# Computed Binding of a Nanobody to a Kurthia SH3b Domain-Containing Protein

One lysine dominates the binding site studied here. It lies on a strand of an SH3b domain-containing protein from Kurthia, and the starting nanobody met it with greasy, acidic and aromatic side chains at once.

Target sequence: MKKKLIIGTALTVIVALIAAKRKKQVNQIFYLAKDAPYYDAVKGARQGTLPAVVDGVHQQVVVAQFINEKWVCLTDGRYMKLSYLQVNIDGVSELMAKEDVVIFEEPYQTSKKIGTLSFGSRVEVVEDGGEWTKIHWHNTWRCIEGYVMTAYMKY

Starting nanobody sequence: QVQLQESGGGSVQAGGSLRLSCVASGSVSRIILTDWYRQAPGKQRELVAGIFKPGDTFYGDFVKGRFTISRDNAKNTVYLQMDSLKPEDTAVYYCAALVPGRGGSFPEYWGHGTQVTVSS

A model of the two together, with the target as the first chain:
Amino acid sequence: MKKKLIIGTALTVIVALIAAKRKKQVNQIFYLAKDAPYYDAVKGARQGTLPAVVDGVHQQVVVAQFINEKWVCLTDGRYMKLSYLQVNIDGVSELMAKEDVVIFEEPYQTSKKIGTLSFGSRVEVVEDGGEWTKIHWHNTWRCIEGYVMTAYMKY
Amino acid sequence: QVQLQESGGGSVQAGGSLRLSCVASGSVSRIILTDWYRQAPGKQRELVAGIFKPGDTFYGDFVKGRFTISRDNAKNTVYLQMDSLKPEDTAVYYCAALVPGRGGSFPEYWGHGTQVTVSS
């Protein structure tokens, strides 16, 4: 007695194992190169468009997985074409954390803590303010805009 | 994980001094900021002072000049020296340690608190 389900399950497991090697969580950050449509699945229904720039700040997304040469899945479950992503944007300044750094909501140490940067993390500079630098940081789980002590950063 | 234990609280007359201690154990090398907070009955918890891993310190506005935060790395202990105490400083004092977490999160570990009472 052979069920199509048994054969289909075995093939699905083989496909899943191949996809699992491709499904490793990459959690890689990209800038939007241009306003980017997003979808509910590969070649699925268009759900909306993310702007590449909001209030002068270049927007980023976090890619969870490269599906194929044309499609990615974002960490929030949305699907997007890879052609709308890029690694860098001309004219964007970056700093690197030379310490483990606390990110604050306002430019003073008693303000609300909103995140952390590990040593070696790179961030976009939004406003260079002397003692405090306003930064834009994306990681696997968060998009954070806030202030870091400039003394803990380097170019 | 990090465990914190406060000590050094007690009763003192106005104008007196106390030194609070916060001893850390566990993954203490991961701590990047240690804070002292206080909470008086019926009030919100408020930040008193903090010390970053590199050694930078800061204080809440109400404290300036009266309290001093310091650290002894050999003992994994952060101190709060409280001088010129006022009845308004009466509260439970807590230490908290901030550790960097996944995705830029910042789990905080708290001690159980130590009571400070300042009499007129």
């Amino acid at each position: 007695m052979k069920k199509k389900l048994i054969i289909g399950t075995a093939l699905t497991v083989i496909v899943a194992l191949i996809a699992a090697k491709r499904k490793k969580q990459v959690n890689q950050i990209f800038y939007l190169a241009k306003d980017a449509p997003y979808y509910d699945a590969v070649k699925g229904a268009r759900q909306g468009t993310l702007p590449a720039v909001v209030d002068g700040v270049h927007q980023q997304v976090v890619v969870a997985q490269f599906i194929n040469e044309k499609w990615v899945c974002l960490t929030d479950g949305r699907y997007m074409k890879l052609s709308y992503l890029q690694v860098n944007i001309d004219g964007v300044s970056e700093l690197m954390a030379k310490e483990d750094v606390v990110i604050f909501e306002e430019p003073y140490q008693t303000s609300k803590k909103i995140g952390t940067l590990s040593f070696g993390s790179r961030v976009e500079v939004v406003e260079d303010g002397g003692e405090w630098t306003k930064i834009h940081w994306h990681n696997t789980w968060r998009c954070i805009e806030g202030y870091v002590m400039t003394a803990y950063m380097k170019y | 994980q990090v465990q914190l234990q406060e000590s050094g609280g007690g009763s003192v007359q106005a104008g007196g001094s106390l030194r609070l201690s916060c001893v850390a154990s566990g993954s203490v090398s991961r701590i990047i900021l240690t804070d002292w907070y206080r909470q008086a009955p019926g009030k919100q918890r408020e930040l008193v002072a903090g010390i970053f891993k590199p050694g930078d310190t800061f204080y809440g506005d109400f404290v300036k000049g009266r309290f001093t935060i310091s650290r002894d790395n050999a003992k994994n202990t952060v101190y709060l020296q409280m001088d010129s105490l006022k009845p308004e400083d009466t509260a439970v004092y807590y230490c908290a340690a901030l550790v960097p977490g996944r995705g830029g999160s910042f789990p905080e570990y708290w001690g159980h608190g130590t009571q400070v009472t300042v009499s007129s």

Residues are numbered sequentially along each chain. The lysine is target Lys113. In the starting model it formed a salt bridge with binder Asp35, a hydrogen bond with Tyr37, and contacts with Leu33, Leu98 and Phe106. Nearby, Ile32 lay against target Asp100 and Val102, Phe52 reached Val102, Phe104, Gln109 and Met149, and the third binding loop (CDR3) ran along Thr116 through backbone hydrogen bonds.

Structures and outcomes alike are computed, not measured: each effect came from comparing a structure prediction model's interface scores for candidate and parent. Whether any of these designs binds in reality is unknown.

## Glycine 101 to leucine, glycine 103 to serine

The first candidate changed two CDR3 glycines. Gly101 had only a slight contact with target Thr116, while the backbone of Gly103 hydrogen-bonded to Asn139. With both replacements, the candidate was less likely to bind, by the model, and the parent was kept. No reliable placement was predicted, so new contacts cannot be read. Side chains added to a tight loop may have disturbed its path, but the pair does not show which one mattered.

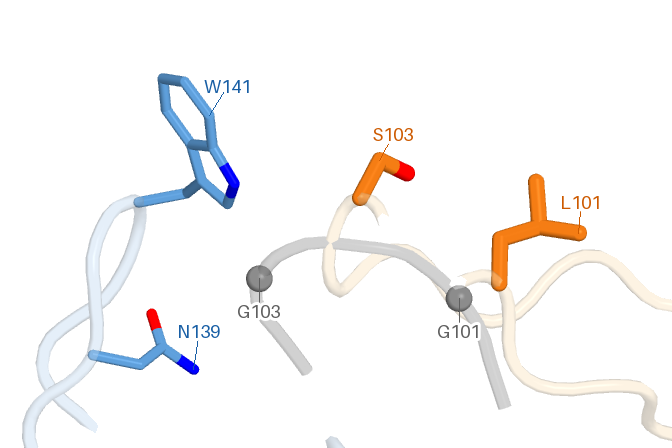
Glycine 101 to leucine and glycine 103 to serine, laid onto the earlier design's pose near target Asn139 and Trp141, with old side chains gray, new ones orange and target residues blue. Throughout, dashed lines are the polar contacts of just the one model drawn; the discussion ignores those that don't recur across predictions.

## Arginine 102 to glutamine

Arg102, also in CDR3, made only a slight contact with target Trp141. Its replacement by glutamine was predicted to be beneficial, and the candidate became the new parent. Gln102 itself held no steady contact, though neighbouring Pro100 now touched Asp100. One possible reason is the loss of a positive charge near a surface that already carries Lys113 and Arg142.

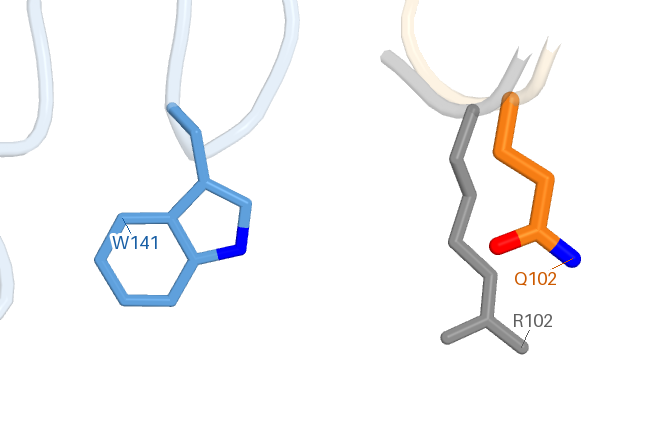
Arginine 102 to glutamine, near target Trp141.

## Proline 54 to isoleucine, tyrosine 59 to leucine

In the second binding loop (CDR2), Pro54 rested on target Tyr152, and Tyr59 lightly met Thr110. Predicted affinity decreased when both were replaced, so the parent stood. Ile54 touched Glu99 as well as Tyr152, but Leu59 found no steady partner. Phe52 also lost Gln109 and Tyr152, and Asp56 lost Met149. These neighbouring losses probably outweighed the added contact, though the two replacements cannot be separated.

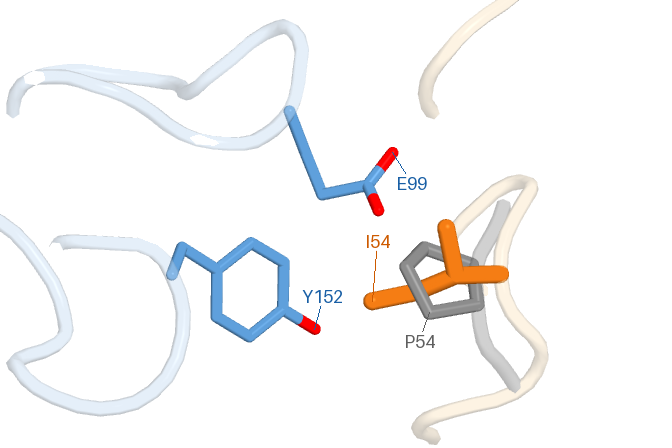
Proline 54 to isoleucine, near target Glu99 and Tyr152.

## Phenylalanine 58 to tyrosine, glutamate 108 to tryptophan

Phe58 lay against target Gln109 and Thr110, and Glu108 had a slight contact with Lys113. The modelled interaction became far weaker with this pair, and the parent was unchanged. The candidate had no dependable pose. Exchanging an acid for a neutral, bulky tryptophan beside a lysine gives up a favourable charge pairing, which may have contributed, but the effect of the tyrosine is not isolated.

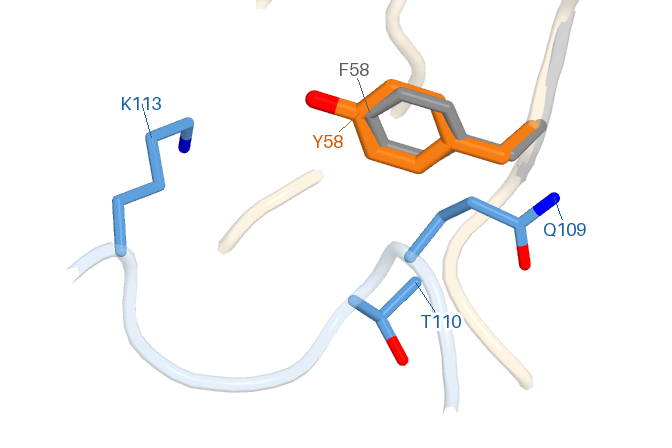
Phenylalanine 58 to tyrosine, laid onto the earlier design's pose near target Gln109, Thr110 and Lys113.

## Isoleucine 32 to methionine

Ile32, in the first binding loop (CDR1), touched target Asp100 and Val102. Methionine in its place was predicted to be strongly deleterious, and the candidate was dropped. The model could not place it with confidence. Both side chains are hydrophobic, so greasiness alone does not explain the loss; methionine's longer, unbranched shape may fit this spot less well.

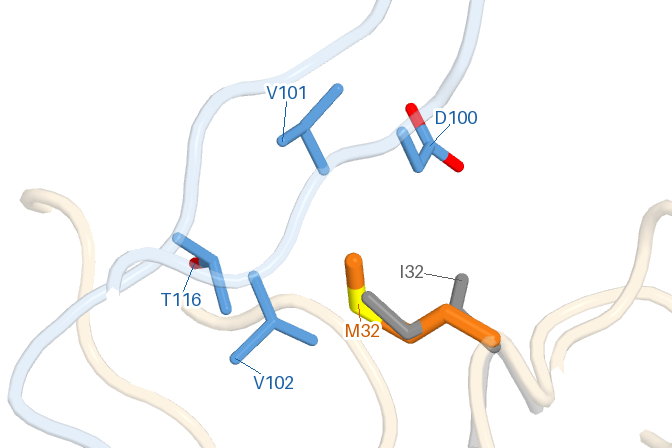
Isoleucine 32 to methionine, near target Asp100, Val101, Val102 and Thr116.

## Phenylalanine 58 to glutamate, serine 105 to valine

Phe58 again faced Gln109 and Thr110, while the backbone of Ser105 hydrogen-bonded to Thr116. By the model, the candidate carrying both replacements was much less likely to bind, and the parent remained. With no trustworthy pose, the new contacts are unknown. Putting a charge where an aromatic ring had been is a likely cost, but the valine may have contributed too.

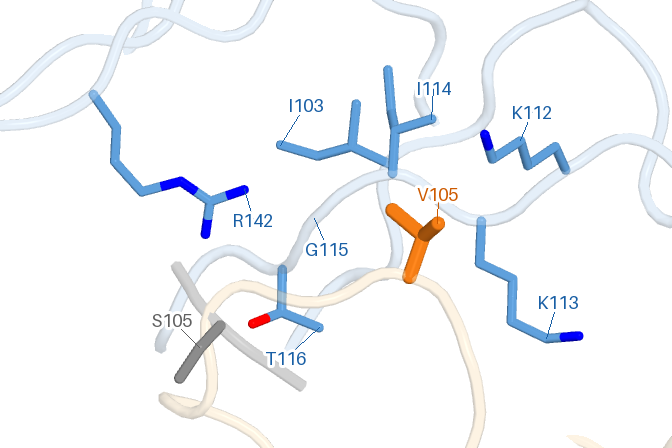
Serine 105 to valine, laid onto the earlier design's pose near target Ile103, Lys112, Lys113, Ile114, Gly115, Thr116 and Arg142.

## Aspartate 35 to glutamate, glycine 101 to leucine, serine 105 to aspartate

Asp35 formed the salt bridge with target Lys113, Gly101 slightly touched Thr116, and the backbone of Ser105 bonded to Thr116. The three replacements together made the modelled interaction stronger, and all three were carried into the new parent. Glu35 kept the salt bridge and Leu101 the slight contact. Asp105 kept the backbone bond and added a salt bridge with Arg142, while Glu108 gained one with Lys113. The extra pairing of opposite charges probably helped, although no single replacement can claim the gain.

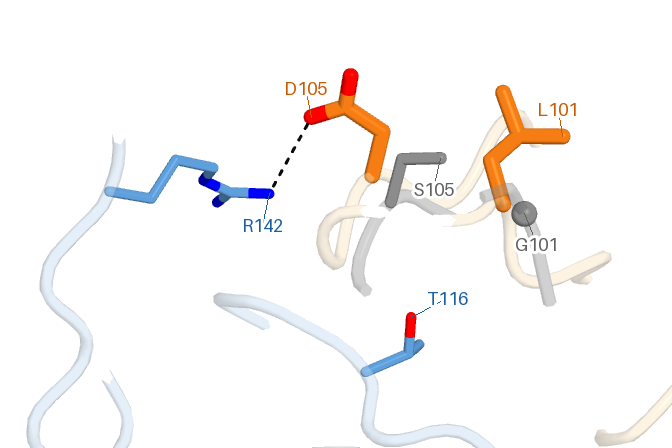
Serine 105 to aspartate and glycine 101 to leucine, near target Thr116 and Arg142.

## Leucine 98 to serine, glycine 103 to aspartate

In this parent, Leu98 lay against target Lys113, and the backbone of Gly103 hydrogen-bonded to Arg142. Predicted affinity fell sharply with both replacements, leaving the parent in place. No pose was reliable enough to interpret. Serine is smaller and more polar than leucine, so lost hydrophobic contact is a plausible cause, but the aspartate's share is unknown.

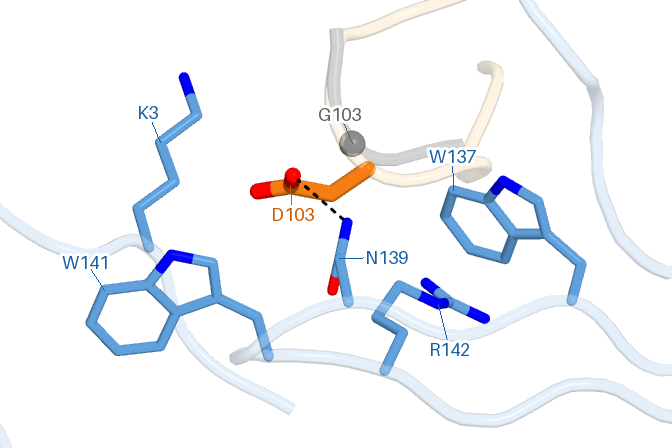
Glycine 103 to aspartate, near target Lys3, Trp137, Asn139, Trp141 and Arg142.

## Glycine 103 to arginine

Here Gly103, with its backbone bond to target Arg142, was replaced alone. The change was predicted to be neutral, and the parent was retained. Arg103 lay against Trp141, but Gly104 lost its backbone hydrogen bonds with Thr116. The new side-chain contact may have roughly offset those losses.

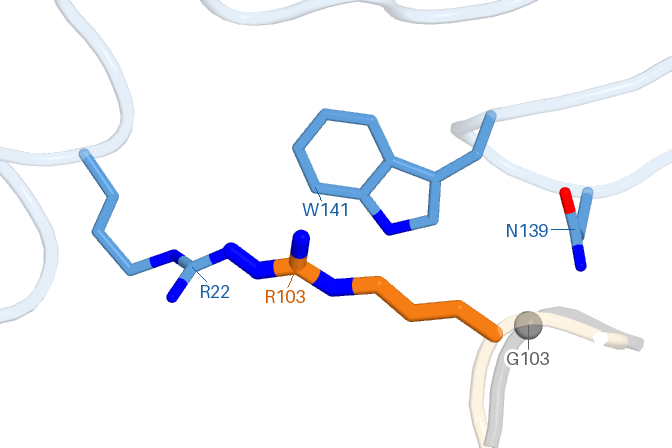
Glycine 103 to arginine, with the old binder laid onto the new pose near target Arg22, Asn139 and Trp141.

## Phenylalanine 52 to leucine, glycine 103 to alanine, aspartate 105 to glycine

Phe52 touched target Phe104, Gln109, Met149 and Tyr152. Gly103 bonded through its backbone to Arg142, and Asp105 combined a backbone bond to Thr116 with a salt bridge to Arg142. This triple replacement left a much weaker modelled interaction, and the parent stayed. Leu52 reached only Tyr152, while Ala103 and Gly105 made slight contacts. Ile32 gained Thr116, but Tyr37 and Glu108 lost their bonds to Lys113, and Gly104 lost one to Thr116. The lost aromatic surface and acidic charge both probably mattered, in unknown proportion.

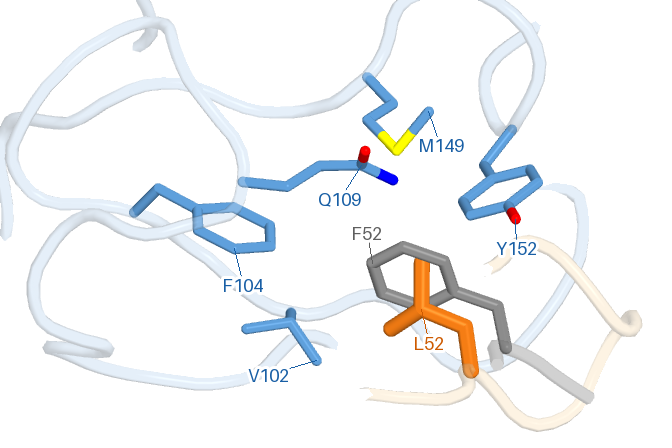
Phenylalanine 52 to leucine, near target Val102, Phe104, Gln109, Met149 and Tyr152.

## Isoleucine 32 to methionine, leucine 33 to phenylalanine, glutamate 108 to tyrosine

Ile32 met target Asp100 and Val102, Leu33 lay on Lys113, and Glu108 formed a salt bridge with Lys113. With all three replaced, the candidate was far less likely to bind, by the model, and did not displace the parent. Its placement was unreliable. Methionine 32 alone had already been predicted to be strongly deleterious, so it may account for much of this result; the other two remain unresolved.

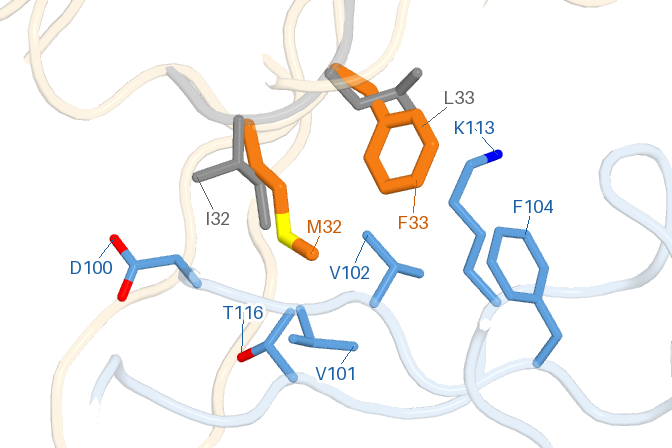
Isoleucine 32 to methionine and leucine 33 to phenylalanine, laid onto the earlier design's pose near target Asp100, Val101, Val102, Phe104, Lys113 and Thr116.

## Isoleucine 32 to aspartate

The same Ile32, between target Asp100 and Val102, was next replaced by an acid. This was predicted to be severely deleterious, and the parent held. No confident contacts emerged. Aspartate would bring a negative charge towards Asp100 and offer Val102 no greasy surface, a likely reason for the drop.

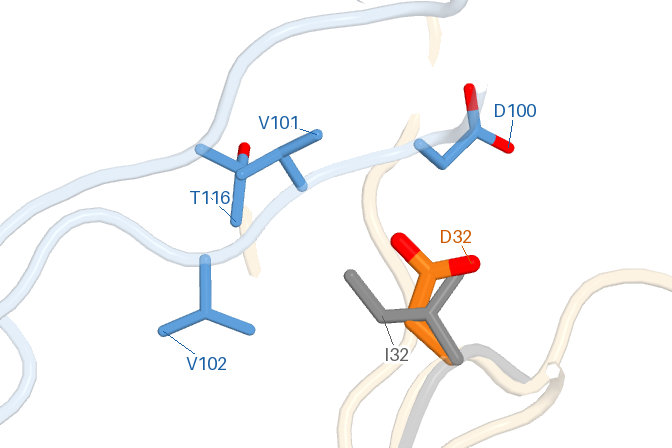
Isoleucine 32 to aspartate, laid onto the earlier design's pose near target Asp100, Val101, Val102 and Thr116.

## Isoleucine 32 to histidine, phenylalanine 58 to histidine, phenylalanine 106 to methionine

Ile32 and Phe58 held their usual places, against target Asp100 and Val102 and against Gln109 and Thr110. Phe106 covered Lys113, Ile114, Gly115 and Thr116. Predicted affinity dropped heavily once all three were replaced, and the parent was kept. The pose was too uncertain to read. Three hydrophobic contact points were altered together, two of them to a more polar residue, so the loss cannot be assigned to one.

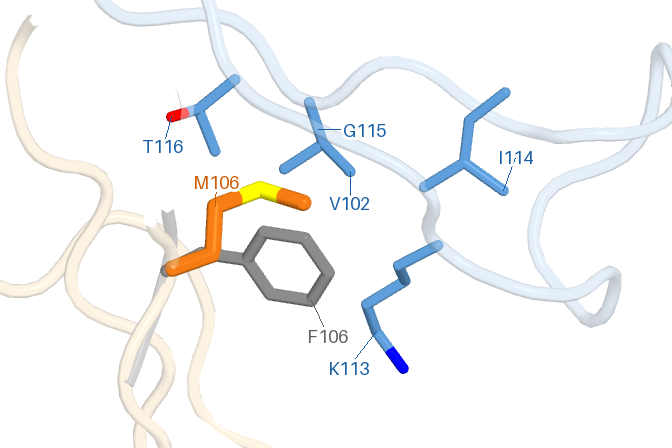
Phenylalanine 106 to methionine, laid onto the earlier design's pose near target Val102, Lys113, Ile114, Gly115 and Thr116.

## Leucine 33 to arginine, phenylalanine 52 to leucine, phenylalanine 106 to arginine

Leu33 and Phe106 both touched target Lys113, and Phe106 also covered Ile114, Gly115 and Thr116. Phe52 reached Phe104, Gln109, Met149 and Tyr152. The modelled interaction weakened greatly, and the parent was not replaced. No dependable pose resulted. Two new positive charges near Lys113 would be expected to repel it, though the leucine may have added to the loss.

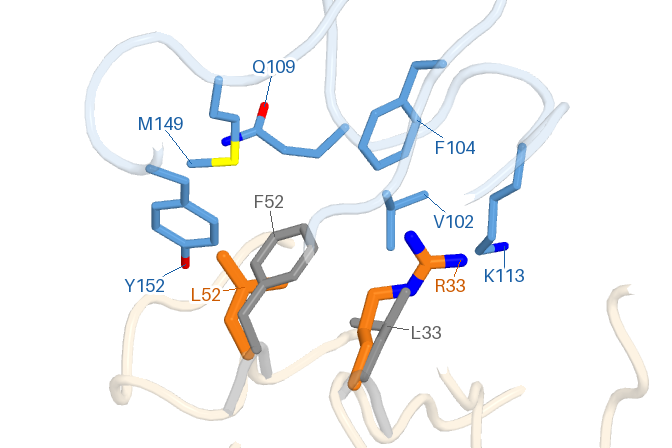
Phenylalanine 52 to leucine and leucine 33 to arginine, laid onto the earlier design's pose near target Val102, Phe104, Gln109, Lys113, Met149 and Tyr152.

## Glycine 103 to arginine, proline 107 to threonine

Gly103 bonded through its backbone to target Arg142, whereas Pro107 had no steady contact. Together, the replacements made the candidate more likely to bind, by the model, and both entered the new parent. Arg103 lay against Trp141, Thr107 still touched nothing steadily, and Glu108 lost its salt bridge with Lys113. Since arginine 103 alone had been neutral, threonine 107 may have helped indirectly, but the contacts do not show how.

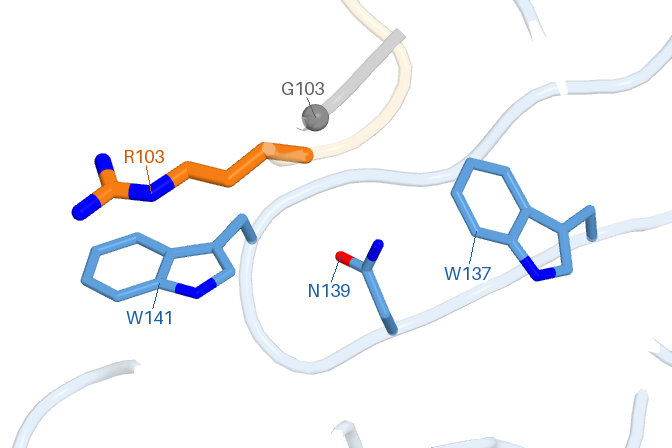
Glycine 103 to arginine, near target Trp137, Asn139 and Trp141.

## Phenylalanine 106 to arginine

Phe106, spread over target Lys113, Ile114, Gly115 and Thr116, was now replaced alone. Arginine here was predicted to be highly deleterious, so the parent stood. The model offered no secure placement. Swapping a hydrophobic ring for a positive charge beside Lys113 is the likely problem.

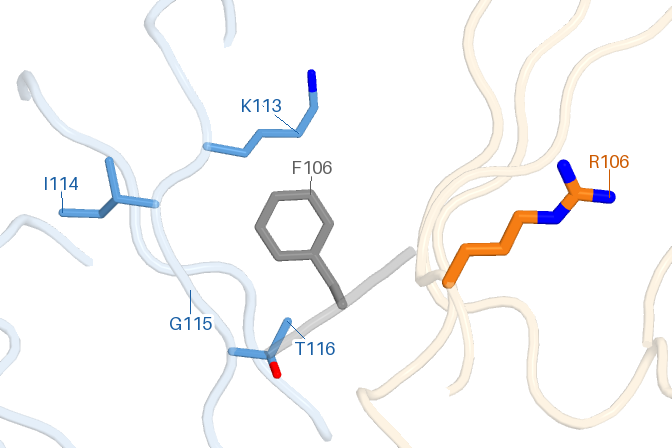
Phenylalanine 106 to arginine, laid onto the earlier design's pose near target Lys113, Ile114, Gly115 and Thr116.

## Arginine 103 to glycine

Finally, Arg103, resting on target Trp141, was returned to glycine while threonine 107 stayed. Predicted affinity was essentially unchanged, and the parent kept its arginine. Gly103 recovered a backbone hydrogen bond to Asn139, which may compensate for the lost tryptophan contact. This also suggests that threonine 107, rather than arginine 103, accounted for most of the preceding gain.

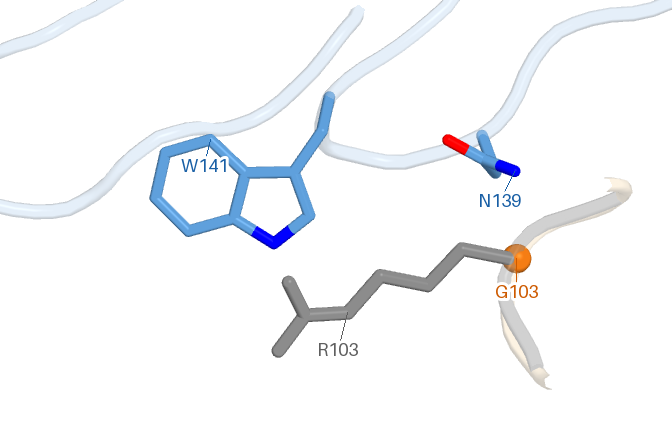
Arginine 103 to glycine, near target Asn139 and Trp141.

## Final design

The best design was the parent carrying glutamate 35, leucine 101, glutamine 102, arginine 103, aspartate 105 and threonine 107. It was predicted to be far more likely to bind than the starting nanobody, with moderate confidence in its modelled interface.

Final nanobody sequence: QVQLQESGGGSVQAGGSLRLSCVASGSVSRIILTEWYRQAPGKQRELVAGIFKPGDTFYGDFVKGRFTISRDNAKNTVYLQMDSLKPEDTAVYYCAALVPLQRGDFTEYWGHGTQVTVSS

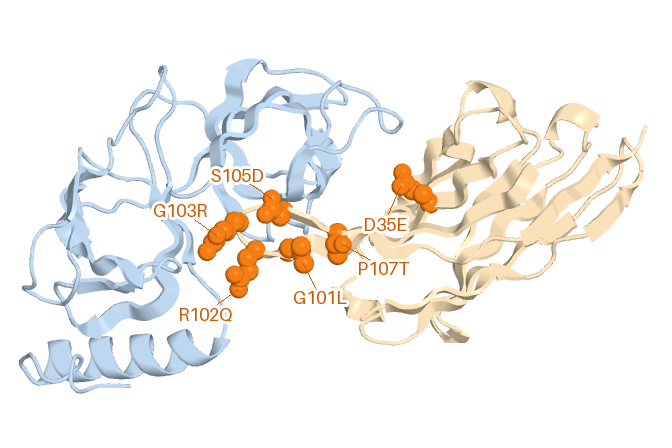
The whole final complex, with the target pale blue, the binder pale orange and the side chains that differ from the start shown as orange spheres.

## What this target wants from a binder

The predictions favor a hydrophobic frame around target Lys113, with acids placed to meet its charge. Position 106 calls for a phenylalanine over Lys113 to Thr116; arginine there was strongly unfavorable even alone. Position 32 calls for isoleucine against Asp100 and Val102, since methionine and aspartate each failed alone in the model.

Phenylalanine at 52 and 58, and leucine at 33 and 98, are also favored, more tentatively, because their replacements were tested only in combinations. An acid at 35 pairs with Lys113, and aspartate at 105 can pair with Arg142, though its benefit was never isolated. The tested replacements of Glu108 all came in losing groups, yet its salt bridge was absent from the final model, so its value remains uncertain.

Position 103 tolerates glycine or arginine about equally, while glutamine at 102 is preferred to arginine. Threonine at 107 seems helpful for reasons the contacts leave open. Above all, the predictions advise against adding positive charge beside Lys113 or an acid beside Asp100.